Side-chain swaps in a minibinder against the UPF0122 protein FRC54_01050

The target was the UPF0122 protein FRC54_01050 from Lachnospiraceae. Its binding site was almost entirely helical, with hydrophobic side chains interspersed among charged ones.

Target sequence: MEEKVHDGLLFDFYGELLTDKQKKIFREYAFEDLSLSEMAGEFSMSRQGISEMIHRVSGLLRGYEEKLGLLAEYQRIEGLAKEIAESDDIGVCHRKAEEIMKQL

Starting binder sequence: GDDDDDDDDDDDDEEEELIEAIKEKIKEIKKEFRAIFAEFLTIAIDIIRRAANSGNNDNNKEDVKYFLKEAIEFLLKYFFKEIKKEIKKLIR

Here is the predicted structure of the unmutated complex.
Amino acid sequence: MEEKVHDGLLFDFYGELLTDKQKKIFREYAFEDLSLSEMAGEFSMSRQGISEMIHRVSGLLRGYEEKLGLLAEYQRIEGLAKEIAESDDIGVCHRKAEEIMKQL
Amino acid sequence: GDDDDDDDDDDDDEEEELIEAIKEKIKEIKKEFRAIFAEFLTIAIDIIRRAANSGNNDNNKEDVKYFLKEAIEFLLKYFFKEIKKEIKKLIR
């Protein structure tokens, strides 16, 4: 899986924990697909400095996920909801709903 | 040493306190969400059962299951929206 896509999902959960500069740099990198050269010009930083900041922000986002696990929990419950929709067995639907309750 | 005075571990303590505060808010929201979700699931399963009993129309059962999936996903998004809101308050 592309790391940029994964870190973008983490940003949805943890972006508020970043500084304003970190948020802006990450959004331009991950969602707006600006080049390192374009960002270097905008932020008056070297390309290497932009690259190092992106790596640092990705590390922060992953650190928060390690401590809080919100993305993993969201994806697990979402998967259980899909199993309910795909099952023809009311007993299975009931058990998967109970599994969601245990996650909570 | 010219750097000795700055190492009092305040940065680590502040982050750990923030993480613990977030965890506590998540516990509070989970407690409320679990009660709401349990009530909703009870109602939804009863609706599925009634749809199965009302005739031989498998389409009604499939429509109700699809609706249940959409409703679970809506509640899930609401739960995480509330978590994000509380995180924002803690940072402010």

The 92-residue binder laid two helices across the site, reaching from target Leu17 and Leu68, past Met101 and Leu104, to Ile84 and Ile90. All structures and outcomes were computed rather than measured, with each effect inferred by comparing predicted interfaces. Each trial made one swap in the best design so far, called the baseline.

1. Glu15Lys reversed the charge of a first-helix binder residue that formed a salt bridge with target Lys67. The swap was predicted to be tolerated, and the baseline was kept. The lysine lay against target Tyr64 instead, suggesting that the bridge was dispensable or that the new contact compensated.

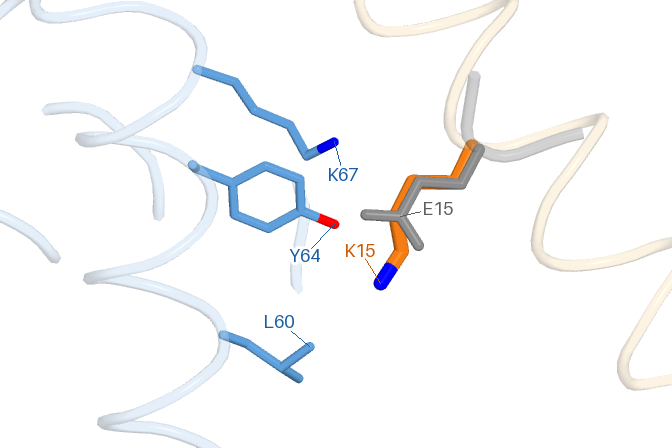
Glu15Lys is shown with the old side chain in gray, the new in orange, and target Leu60, Tyr64 and Lys67 in blue. Dashes in these pictures mark polar contacts in a single prediction; a bond that most other predictions lack is treated as absent in the text.

2. Ile19Met altered a first-helix residue resting on target Tyr64, Lys67 and Leu68. The predicted effect was neutral. The flexible methionine also reached target Leu17, but binder Lys30 lost its contacts with target Gln103 and Leu104, possibly cancelling any gain.

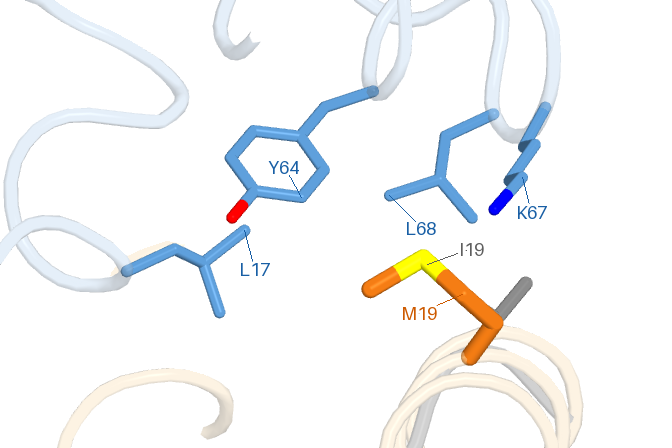
Ile19Met is shown with target Leu17, Tyr64, Lys67 and Leu68.

3. Lys88Ala shortened a second-helix side chain that leaned on target Glu16. Predicted binding was essentially unchanged. Alanine only grazed that glutamate, so the lysine's contact probably contributed little.

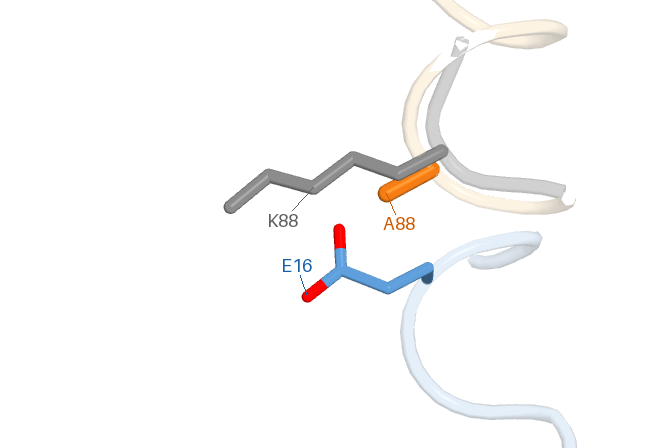
Lys88Ala appears beside target Glu16.

4. Lys65Glu replaced a second-helix lysine that formed a salt bridge with target Asp88 and a hydrogen bond to the backbone of target Ser87. The reversal was predicted to be tolerated. Glutamate lay against target Glu86 despite their like charges, and several other contacts shifted, a rearrangement that may have absorbed the change.

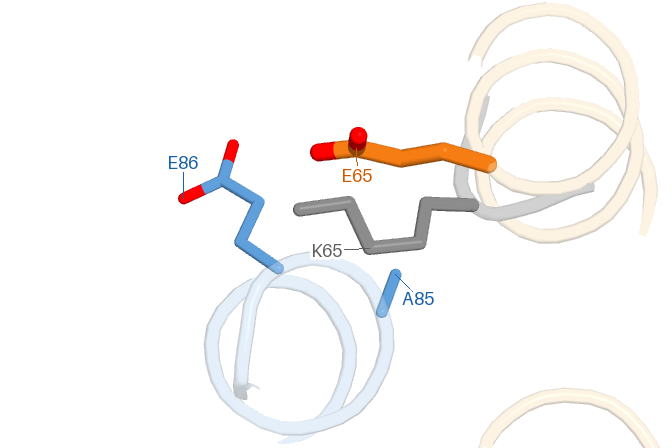
Lys65Glu is shown with target Ala85 and Glu86, the old binder overlaid on the new pose.

5. Phe37Ile removed a first-helix ring that touched target Ile100, Met101 and Leu104. The variant was expected to bind about as well as the baseline. Isoleucine reached only target Leu104, implying that the ring's wider coverage was not essential.

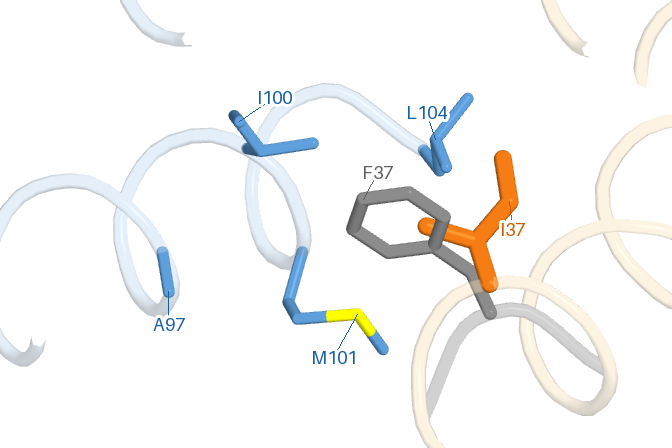
Phe37Ile is drawn with target Ala97, Ile100, Met101 and Leu104.

6. Ala38Leu enlarged the next binder residue, which sat against target Met101. The predicted effect was negligible. Leucine met the same methionine and found no further partner, which may explain why its bulk added nothing.

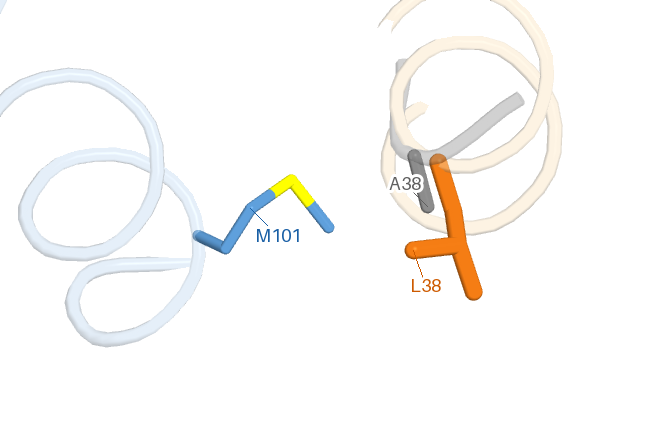
Ala38Leu appears beside target Met101.

7. Ile22Val trimmed a first-helix side chain in contact with target Leu68. This was predicted to destabilize the complex. Valine still touched that leucine, and binder Arg49 gained a contact with target Ile90. No lost partner explained the result, although the smaller side chain may have fitted less snugly.

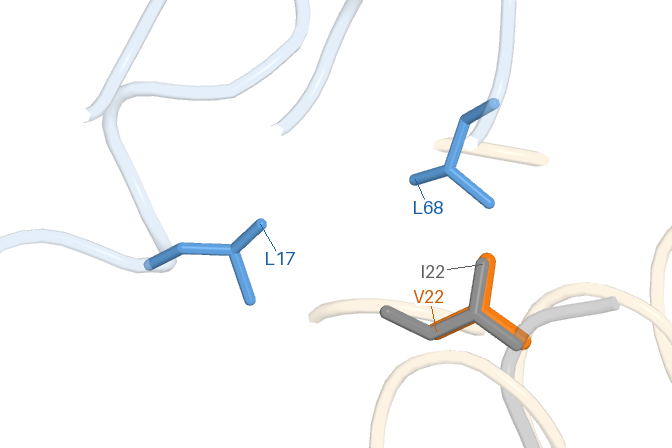
Ile22Val is shown with target Leu17 and Leu68.

8. Ile48Ala cut back a first-helix residue that rested on target Ile90. The variant was expected to be a weaker binder. Alanine kept the contact but presumably buried less hydrophobic surface. Distant changes, including loss of the hydrogen bond from binder Lys30 to target Gln103, may also have contributed.

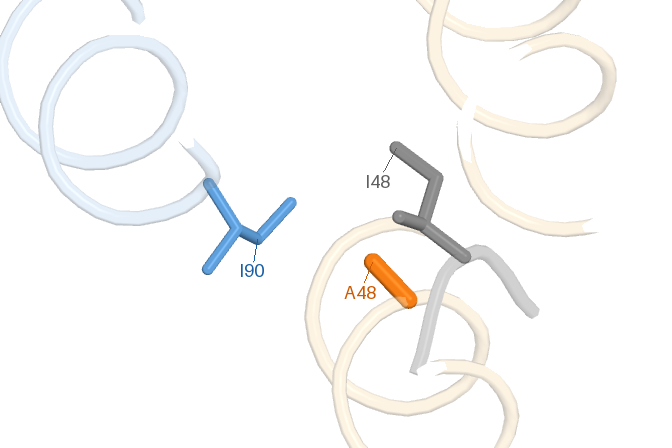
Ile48Ala appears beside target Ile90.

9. Leu18Ile moved the branch point of a first-helix side chain that only brushed target Leu17. No appreciable effect was predicted. Isoleucine made the same marginal contact, consistent with its similar size and hydrophobicity.

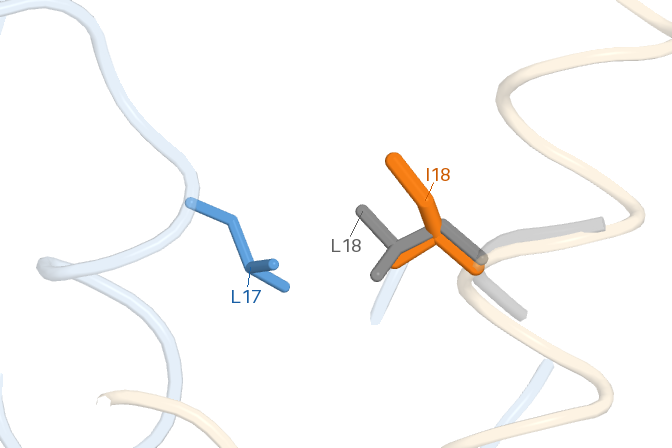
Leu18Ile is drawn with target Leu17.

10. Leu18Ala removed most of that same side chain at the fringe of target Leu17. The predicted effect was negative. Alanine had no stable contact with the target. Since isoleucine was tolerated, hydrophobic bulk seemed to matter here, perhaps to cover the interface edge or support the binder's fold.

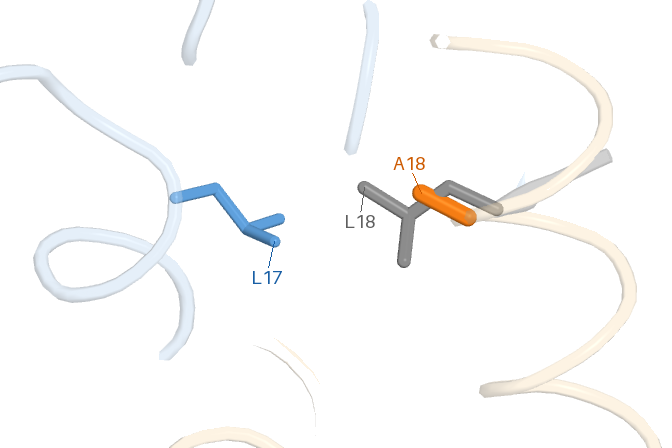
Leu18Ala is drawn with target Leu17.

11. Glu62Gly removed a second-helix carboxylate lying near the like charge of target Asp88. The complex was predicted to be about as stable as before. Glycine made no lasting target contact, so either the repulsion was minor or its relief was offset by glycine's poor helix propensity.

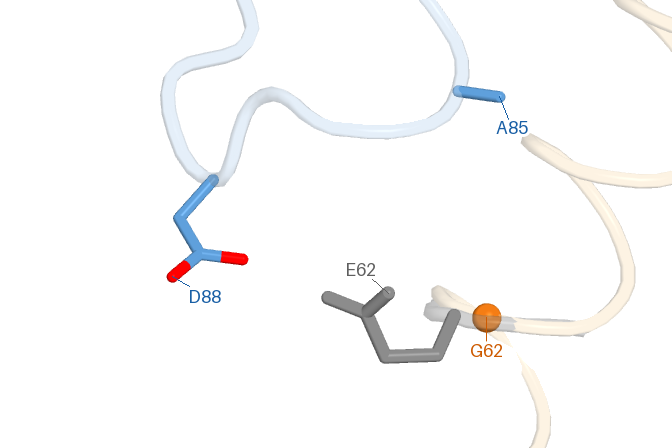
Glu62Gly is shown with target Ala85 and Asp88.

12. Lys30Phe replaced a first-helix lysine that formed a salt bridge with target Glu73, hydrogen-bonded to the backbone of target Gln103 and lay along target Leu104. The swap was predicted to be severely damaging. Phenylalanine merely skimmed target Glu73 and Leu104, while binder Arg34 and Phe37 lost contact with target Met101. The likely cause was that an uncharged ring could supply neither polar interaction.

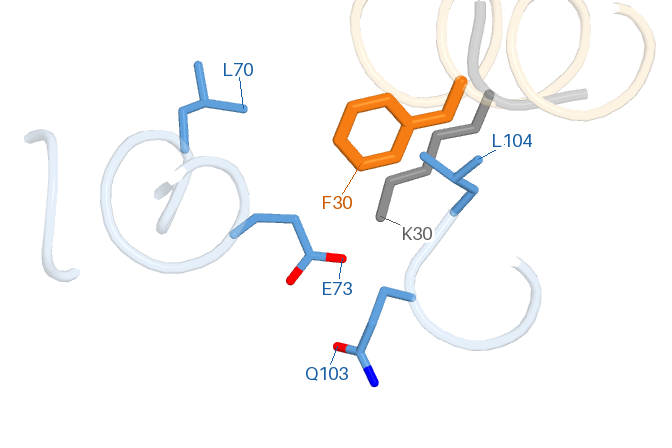
Lys30Phe is shown with target Leu70, Glu73, Gln103 and Leu104.

13. Phe37Leu again replaced the binder ring that covered target Ile100, Met101 and Leu104. Its predicted effect was neutral. Leucine retained only target Met101. Together with the isoleucine variant, this suggested that a medium-sized hydrophobic residue sufficed.

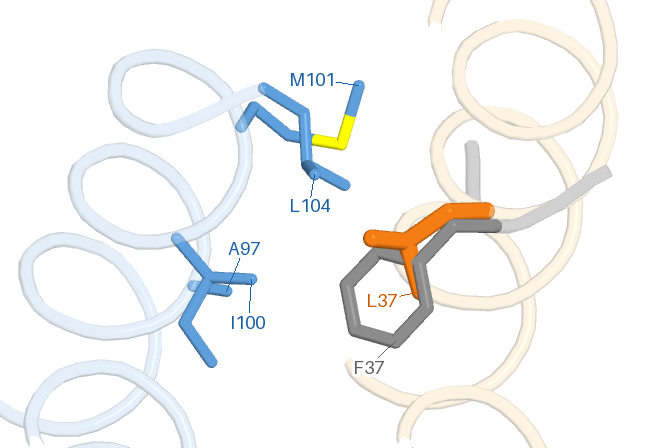
Phe37Leu is drawn with target Ala97, Ile100, Met101 and Leu104.

14. Ile91Leu reshaped a residue near the binder's C terminus that lay against target Glu16 and Leu17. The swap was predicted to be tolerated, leaving the starting design as the baseline. Leucine kept both partners, apparently acting as an equivalent side chain.

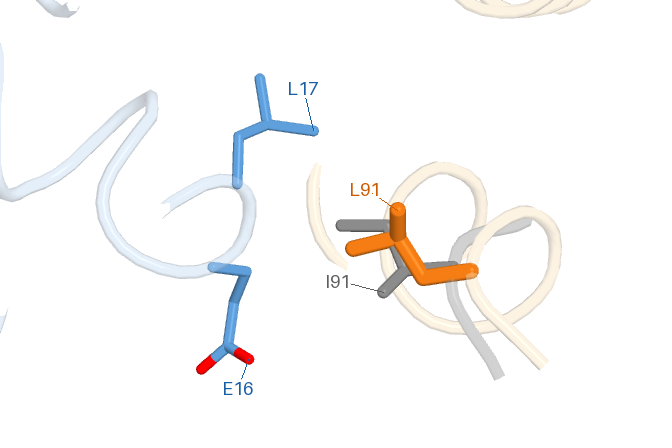
Ile91Leu appears beside target Glu16 and Leu17.

15. Leu68Phe enlarged a residue in the binder's second helix that touched target Ile84. It was predicted to stabilize the complex, and the variant became the baseline. Phenylalanine spread across target Ala81, Ile84 and Ala85, while binder Ile45 gained contact with target Ile90. The small alanines probably left a shallow hydrophobic surface that a broad ring covered better.

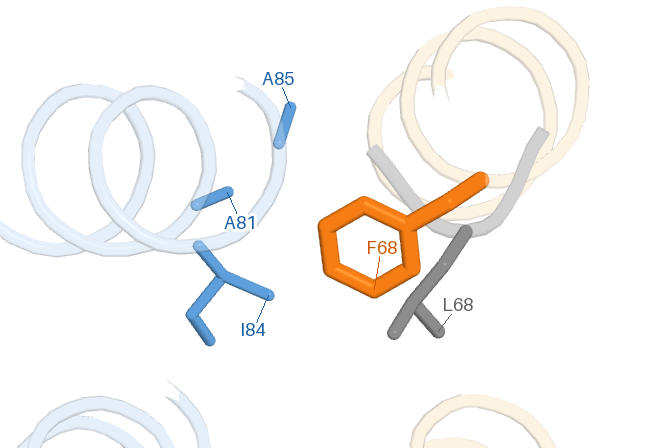
Leu68Phe is shown with target Ala81, Ile84 and Ala85.

16. Ile91Ala, made in the binder carrying Phe68, shortened the side chain resting on target Glu16 and Leu17. The swap was predicted to be advantageous and was carried forward. Alanine scarcely reached either residue, so added contact did not explain the gain. As leucine had earlier matched isoleucine, both larger side chains may have crowded this edge or hindered hydration of the target glutamate.

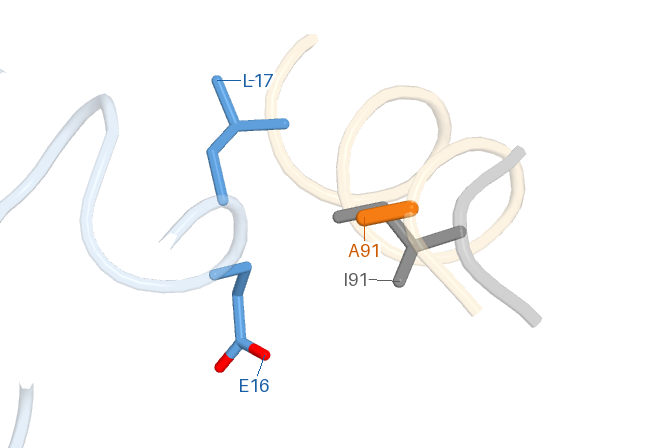
Ile91Ala appears beside target Glu16 and Leu17.

17. Thr42Asn changed a first-helix residue with no persistent target contact. The predicted effect was negative, and threonine was retained. Asparagine likewise stayed clear of the target, although binder Ile48 gained contact with target Ile90. The contacts did not explain the result, which might have reflected a change within the binder helix.

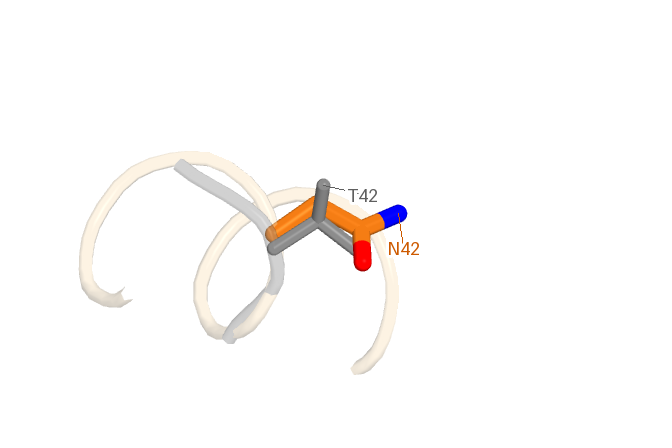
Thr42Asn is shown with no target residue near enough to be drawn.

The best design was Leu68Phe + Ile91Ala. It was expected to be a much stronger binder than the starting design, and its interface was predicted with confidence.

Final binder sequence: GDDDDDDDDDDDDEEEELIEAIKEKIKEIKKEFRAIFAEFLTIAIDIIRRAANSGNNDNNKEDVKYFFKEAIEFLLKYFFKEIKKEIKKLAR

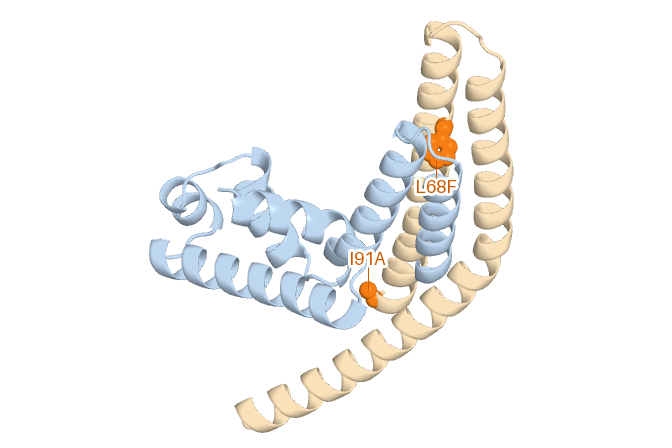
The final complex is shown with the target in pale blue, the binder in pale orange and the Leu68Phe + Ile91Ala side chains as orange spheres.

Overall, the predictions favored a long hydrophobic face with a polar anchor at binder position 30, where lysine engaged target Glu73 and the backbone of target Gln103. They favored an aromatic ring at binder position 68, over target Ala81, Ile84 and Ala85, and a small residue at position 91, beside target Glu16 and Leu17. Isoleucine was preferred to the smaller residues tried at binder positions 22 and 48, and leucine or isoleucine to alanine at position 18. Binder Leu41, Ile45, Leu76 and Phe80 also lined the final interface, although their contributions went untested.

Binder positions 19, 37 and 38 accepted other hydrophobic residues, and positions 15 and 65 accepted charge reversal, all without predicted gain. The predictions argued against trimming binder positions 18, 22 and 48, against asparagine at position 42, and most strongly against exchanging the charged Lys30 for an aromatic ring.